# Nanobody designs against a DUF4015 domain-containing protein

The target was a DUF4015 domain-containing protein from a marine sediment metagenome.

Target sequence: MNSPDWYSPDSIDYSSSQIIWLMPHLQDIKTGFWPPRHSEVGYSGSSKGRVINKEAKFTKPCIVAAELEVKIEKQGLDGILLEYIYSNPQNYYENVQHVANALRVPTDEIFQRMRKTLERMTQ

Starting nanobody, numbered sequentially along the chain: QVQLVESGGGLVQAGGSLKVSCAASGRTVSNLIMAWFRQAPGKEREFVSGITFNGSTYYADSVKGRFTISRDNTKNTVSLQMDSLKPEDTAVYYCAADGVHPVIGTSLSAYEYWGQGTQVTVSS

Predicted starting complex, target first:
């Protein structure tokens, strides 16, 4: 299937790509809302394609959010930078430049710093 | 530790087609941003095309409509199909990859891993 990346809650093993994918959605996931696969509203306009099992549906997203937040907290300042840089992909390069300017380093140094941060988080 | 190996370069006449491929090892290509850059003699290396882990594709204006980037997760390769080739497309083509950017970057500093390059020569 040639779809954009999407991960089910059960498939999360916190690879770098999954962490990057999760970051823009973290606030929604914390409330139990998992992103829909293709922003679909439902196949027939009714809720038939959306079966809600109340507790099972909310428990897994909340567990993923809690685990990701622990991983971020363990990184200290680098976790704060990661949240800032990765929370909005449309602003990614702008956010990298802003951090680079604030720290008075080249953007390449920020890229290297985030590579190491993500590597540590996958462990 | 990602290793990238390009293949498929060669000599082709203007108007012809050629496909270059980049085999990755150490990581799956679905977990990488991958891009093609090229460097003509006496010029700086420039962005040609890229593909994100979600399959979104990007092209430099000079190749849009003539080149097609694709990913084969089974072979763990990224390929660049180059059609309607011009002498101006003559260059060493480099495969590049990175695991931390959510969107394509066109600067060299956006990529941690690089292949050795493959020569494409377009004769008139």
């Amino acid at each position: 299937m040639n779809s954009p990346d999407w991960y089910s809650p059960d498939s999360i093993d916190y690879s770098s790509s999954q962490i990057i994918w999760l970051m823009p959605h973290l606030q929604d996931i914390k409330t139990g809302f998992w992103p829909p696969r293709h922003s679909e509203v439902g196949y027939s306009g009714s809720s038939k394609g959306r079966v809600i099992n109340k507790e099972a549906k909310f428990t897994k997203p909340c567990i993923v959010a809690a685990e990701l937040e622990v991983k971020i907290e363990k990184q200290g300042l680098d976790g704060i930078l990661l949240e800032y840089i990765y929370s909005n992909p449309q602003n990614y390069y702008e956010n990298v430049q802003h951090v680079a300017n604030a720290l008075r380093v080249p953007t390449d140094e920020i890229f290297q710093r985030m590579r190491k941060t993500l590597e540590r988080m996958t462990q | 530790q990602v290793q990238l190996v390009e293949s498929g370069g060669g000599l082709v006449q203007a108007g012809g087609s050629l496909k270059v491929s980049c085999a990755a090892s150490g990581r799956t290509v679905s977990n990488l941003i991958m891009a093609w850059f090229r460097q003509a003699p006496g010029k700086e290396r420039e962005f040609v095309s890229g593909i994100t882990f979600n399959g979104s594709t990007y092209y430099a204006d000079s190749v849009k409509g003539r080149f097609t980037i694709s990913r084969d997760n089974t072979k763990n390769t990224v390929s660049l199909q180059m059609d309607s080739l011009k002498p101006e497309d003559t260059a060493v083509y480099y495969c590049a990859a990175d695991g931390v950017h959510p969107v394509i970057g066109t600067s060299l500093s956006a990529y941690e891993y690089w292949g050795q390059g493959t020569q494409v020569t377009v004769s008139s």

Every structure, and every gain, loss or tie, was estimated by computation rather than measured.

## 1. I104L

The first design changed I104 in the binder's CDR3, which only grazed target Y93, to leucine. Predicted affinity fell. The variant could not be placed reliably, and so slight an original contact did not explain the loss.

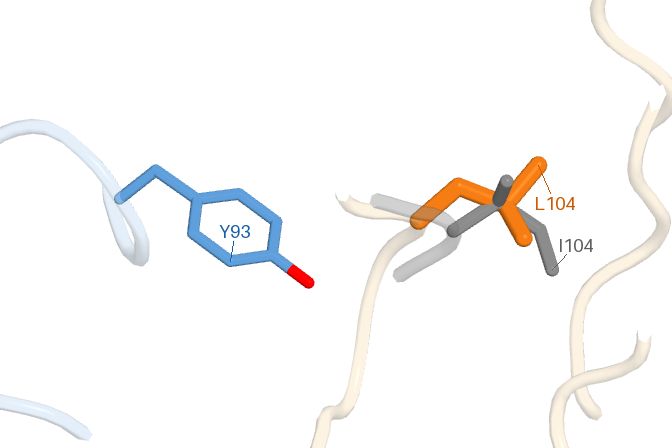
I104L beside target Y93, with the old side chain gray, the new one orange and the target residue blue. These views use one predicted model apiece and draw its polar contacts as dashes; only those that persist from model to model count as bonds in the text.

## 2. P102K

P102K replaced a CDR3 proline that rested against target Y86, P89 and Y92. The modelled interaction became much weaker, with no dependable binding geometry. A flexible, charged lysine probably suited this cluster of rings poorly.

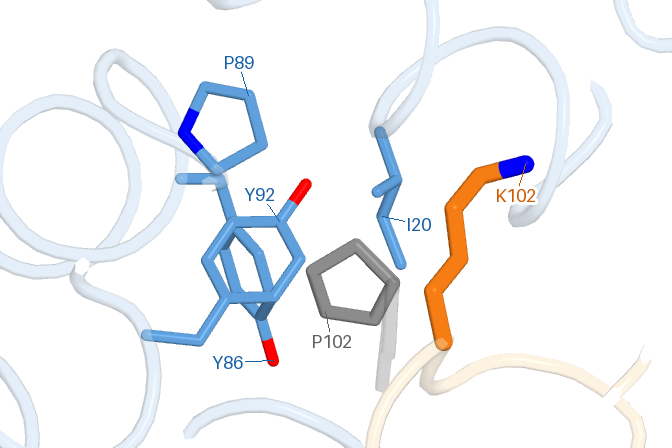
P102K among target I20, Y86, P89 and Y92.

## 3. N54W, I104N and G105P

N54W replaced a CDR2 residue that touched target P4 and D5 and made a backbone hydrogen bond to D5. I104N and G105P altered two neighbours of target Y93, the first grazing it and the second bonding to it through the backbone. Predicted affinity dropped sharply, and no trustworthy pose emerged. Proline, lacking an amide hydrogen, may have disrupted the bond to Y93, but the three changes were not separated.

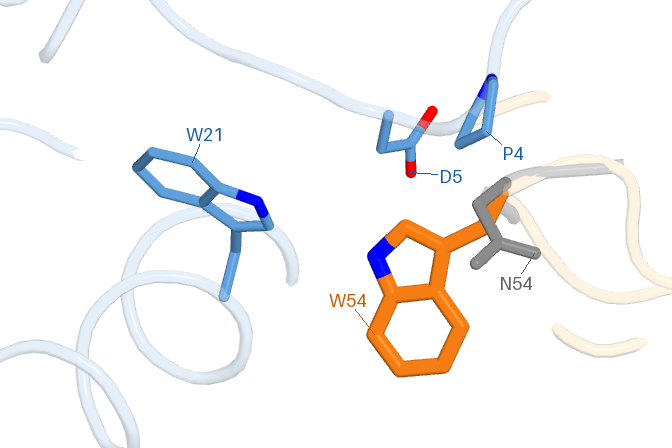
N54W laid onto the earlier design's pose, near target P4, D5 and W21.

## 4. P102A

P102A put a small, uncharged residue where proline met target Y86, P89 and Y92. The result was a far weaker modelled interaction, without a reliable pose. Since alanine and lysine both lost heavily, the proline ring itself probably mattered, as a packing surface or a restraint on the loop.

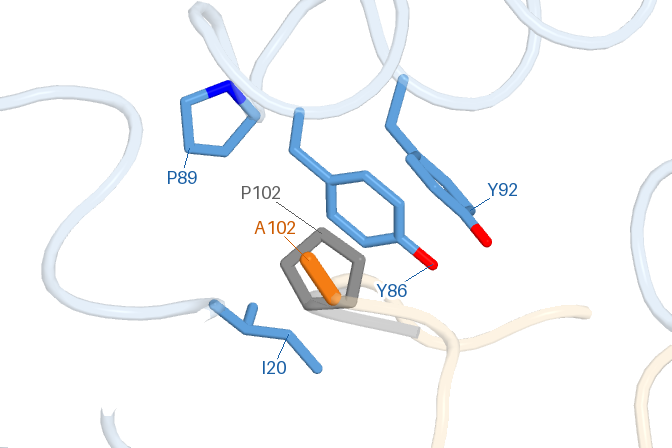
P102A overlaid on the earlier pose, with target I20, Y86, P89 and Y92.

## 5. G99W

G99W added a large aromatic side chain to a CDR3 position that scarcely reached target S16 and I20. Predicted affinity rose, and this design replaced the starting nanobody as the incumbent. W99 lay against target S16, R115, L118 and E119, although binder N31 lost its packing against target S17. The indole probably filled unused space, covering leucine and the aliphatic stems of the charged residues.

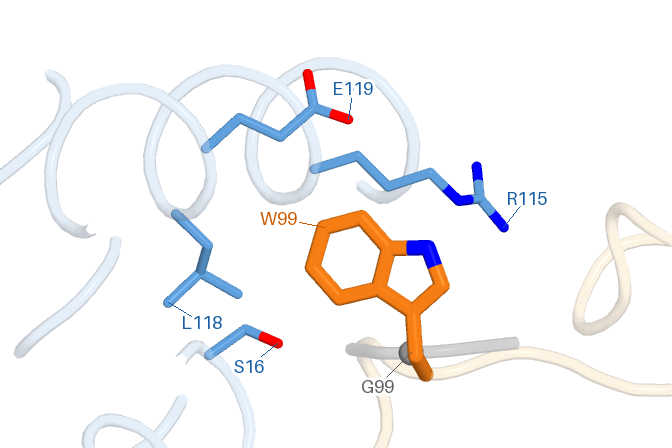
G99W with target S16, R115, L118 and E119.

## 6. V100T and H101N

V100T altered a CDR3 valine that touched target R115 and L118 and made a backbone hydrogen bond to Y86. H101N replaced a histidine that hydrogen-bonded to target Y92 and lay against Y92, Y93 and F111. The modelled interaction weakened relative to the incumbent.

T100 kept valine's contacts. N101 hydrogen-bonded to both tyrosines but lost F111, which binder S109 now touched. Burying a hydroxyl or removing the histidine ring may have cost more than the extra hydrogen bond returned.

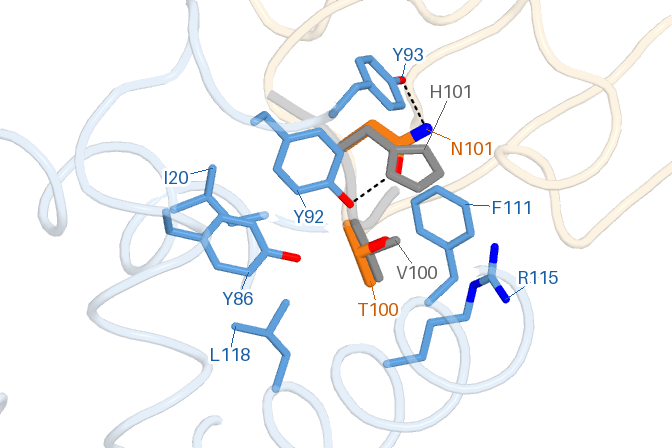
V100T and H101N among target Y86, Y92, Y93, F111, R115 and L118.

## 7. F53L, W99I and V100I

F53L changed a CDR2 residue then making a backbone hydrogen bond to target S3. W99I and V100I changed the pair covering target R115 and L118. Together they lowered predicted affinity. L53 touched target S17 and I100 added F111 and M114, but I99 only brushed S16 and I20. Losing the broad tryptophan surface plausibly outweighed the additions.

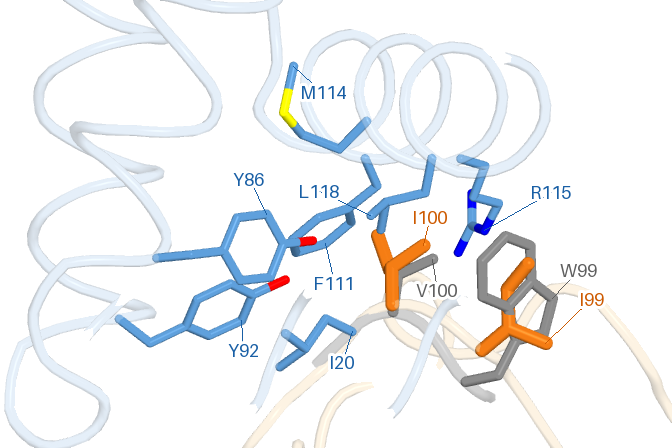
V100I and W99I with target I20, Y86, F111, M114, R115 and L118.

## 8. N31D, N54G and V100I

N31D altered a CDR1 residue hydrogen-bonded to target S17, and N54G one that touched D5 and made a backbone bond to S3. V100I enlarged the side chain against target R115 and L118. The modelled interaction strengthened, and all three changes joined W99 in the incumbent.

D31 kept the S17 bond, G54 merely skimmed S3, and I100 added F111 to valine's contacts. Fuller hydrophobic packing was a plausible reason, though no change was isolated.

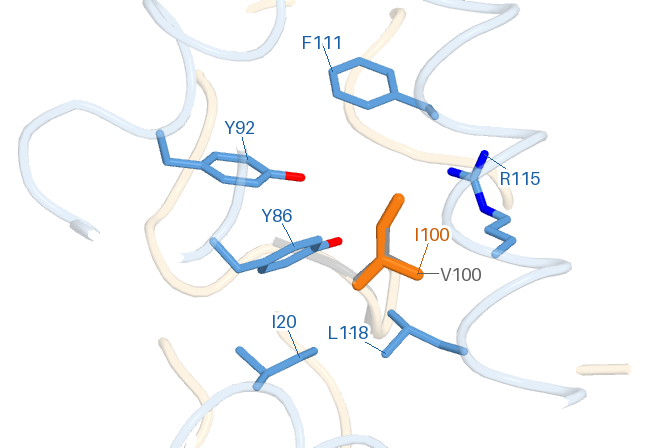
V100I with target I20, Y86, Y92, F111, R115 and L118.

## 9. I33L and Y58N

I33L in CDR1 and Y58N in CDR2 changed residues with no consistent target contact. Predicted affinity was essentially unchanged, so the incumbent stayed. Neither new residue engaged the target. Binder F53 gained packing against target S17 while binder P102 lost target P89, shifts that may have balanced.

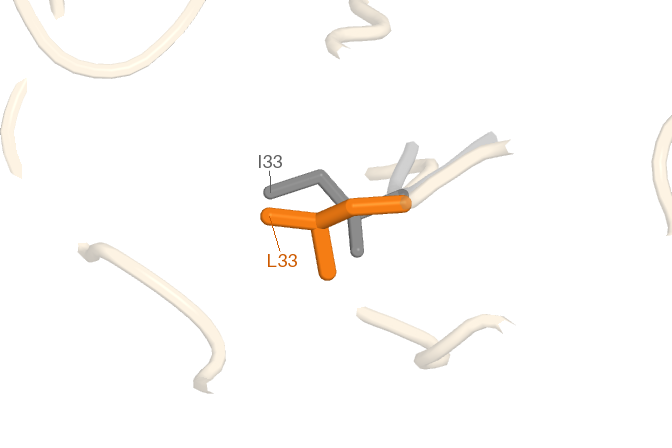
I33L, with no target residue close enough to draw.

## 10. I33L and A110L

I33L, away from the target, was paired with A110L, at a CDR3 alanine just within reach of target Y93, F111 and R115. Predicted affinity climbed, and both changes were carried forward.

L110 settled against Y93 and F111, while L33 still made no lasting contact. Binder D31 gained packing against target S17, and P102 again lost target P89. Because I33L had also appeared in a neutral design, leucine's coverage of the two aromatic rings was the likelier cause.

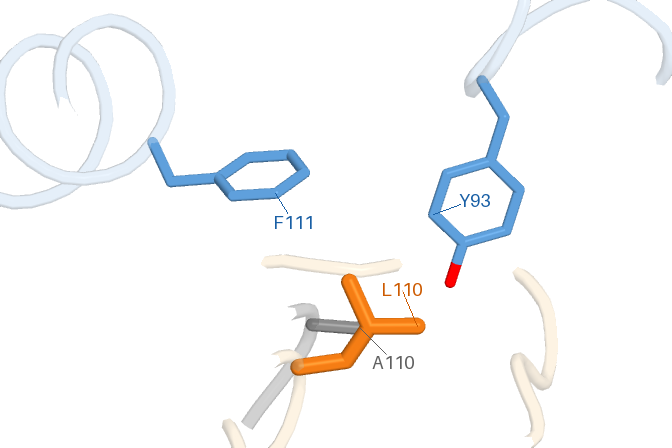
A110L beside target Y93 and F111.

## 11. D31L and W99Y

D31L replaced the aspartate that touched and hydrogen-bonded to target S17, and W99Y the indole spanning S16, R115, L118 and E119. This pair gave a weaker modelled interaction. L31 had no stable contact, and Y99 only grazed S16, I20 and R115. Leucine's inability to accept a side-chain hydrogen bond and tyrosine's smaller ring could each have contributed.

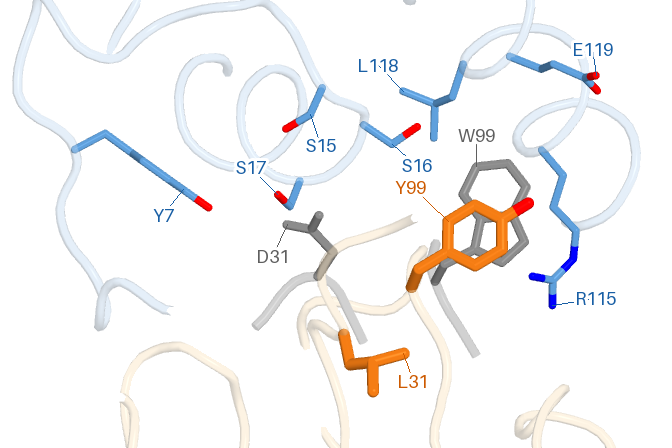
W99Y and D31L with target S16, S17, R115, L118 and E119.

## 12. G55S

G55S added a hydroxyl-bearing side chain where CDR2 lightly touched target N2 and S3. Predicted affinity held level, and the change was not kept. S55 hydrogen-bonded to S3, but a bond to this terminal loop probably offered little over bonding to water.

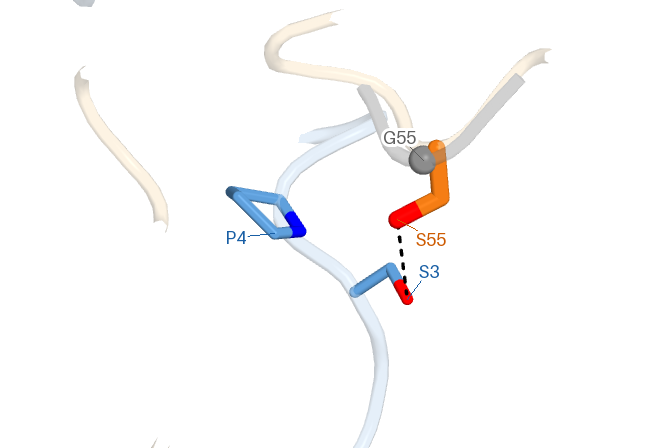
G55S near target S3 and P4.

## 13. W99Q and I100K

W99Q and I100K put polar side chains into the pair that together covered target S16, F111, R115, L118 and E119. A steep fall in predicted affinity followed, and the binder could not be positioned with confidence. The changes probably removed hydrophobic packing, and lysine may also have been repelled by R115.

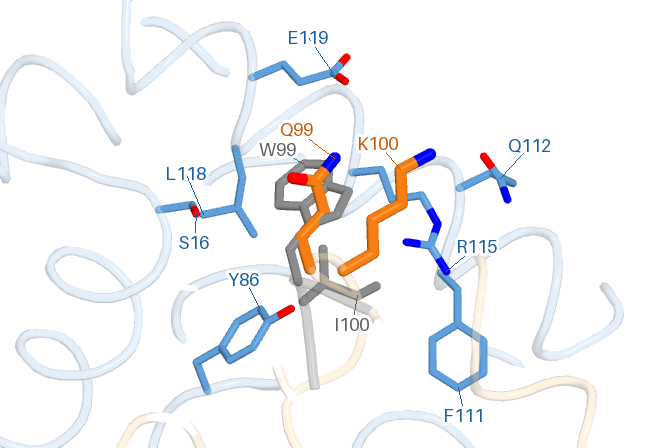
I100K and W99Q laid onto the earlier pose, near target S16, F111, R115, L118 and E119.

## 14. G54K and I100A

G54K lengthened a residue that skimmed target S3, P4 and D5, while I100A shortened the one against F111, R115 and L118. The modelled interaction was far weaker than the incumbent's.

The pose shifted. A100 lost that packing and its backbone bond to Y86, only grazing I20, and K54 brushed S3, D5 and W21. Binder D31 and V103 also lost packing against target S17 and P89, respectively. Removing a central hydrophobic anchor was a likely cause, though lysine may have contributed.

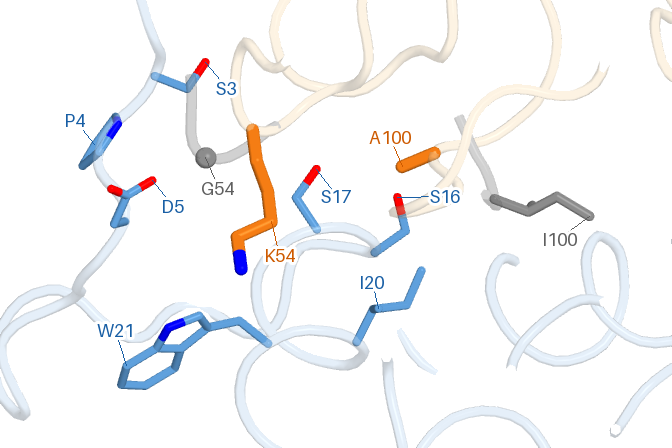
I100A and G54K with target S3, P4, D5, I20 and W21.

## 15. H101Y and V103F

H101Y enlarged the residue that hydrogen-bonded to target Y92 and touched Y92 and F111. V103F enlarged one that met target P89, Y92 and Y93 and made a backbone bond to Y93. Predicted affinity fell a long way.

Both new rings found aromatic partners, but the binder moved and both hydrogen bonds vanished. Binder D31, P102 and L110 lost packing against target S17, Y86 and F111, respectively. This stretch apparently lacked room for one or both larger rings.

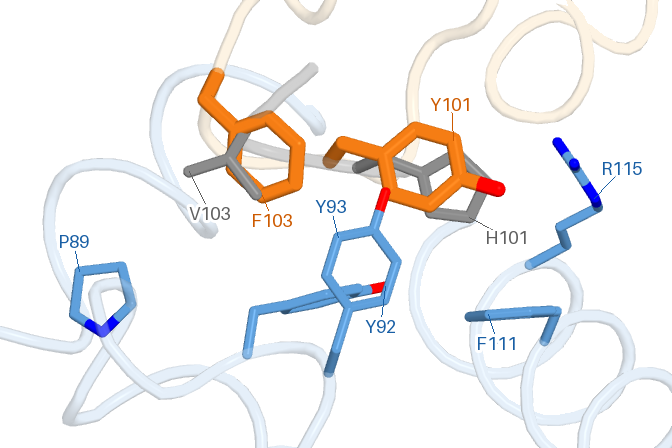
H101Y and V103F among target P89, Y92, Y93, F111 and R115.

## The final design and what the target favors

Design 10 was best overall, with predicted affinity far above the start. It carried N31D, I33L, N54G, G99W, V100I and A110L.

Final sequence: QVQLVESGGGLVQAGGSLKVSCAASGRTVSDLLMAWFRQAPGKEREFVSGITFGGSTYYADSVKGRFTISRDNTKNTVSLQMDSLKPEDTAVYYCAADWIHPVIGTSLSLYEYWGQGTQVTVSS

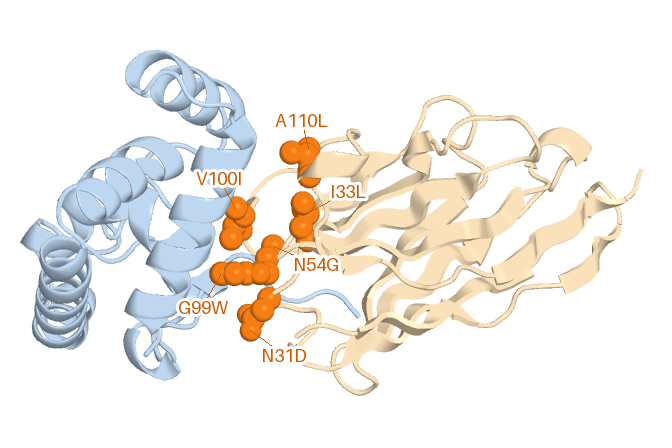
The final complex, with the target pale blue, the binder pale orange and side chains that differ from the start as orange spheres.

The predictions favored a closely fitted, largely hydrophobic CDR3 against the target's helices. That meant tryptophan at binder position 99, isoleucine at 100 against target F111, R115 and L118, and leucine at 110 over Y93 and F111. Proline was preferred at 102, with histidine at 101 and compact valine at 103 preserving hydrogen bonds to target Y92 and Y93.

Around this core, binder D31 hydrogen-bonded to target S17, and binder F53 covered S17 and I20. Binder D98 and E112 formed salt bridges with target R115, though neither was varied.

The predictions disfavored designs with smaller or polar replacements for W99 and I100, substitutions of P102, larger rings at 101 and 103 together, or changes at 104 and 105. Extra hydrogen bonds did not by themselves ensure higher predicted affinity, whereas every modelled gain included added nonpolar packing.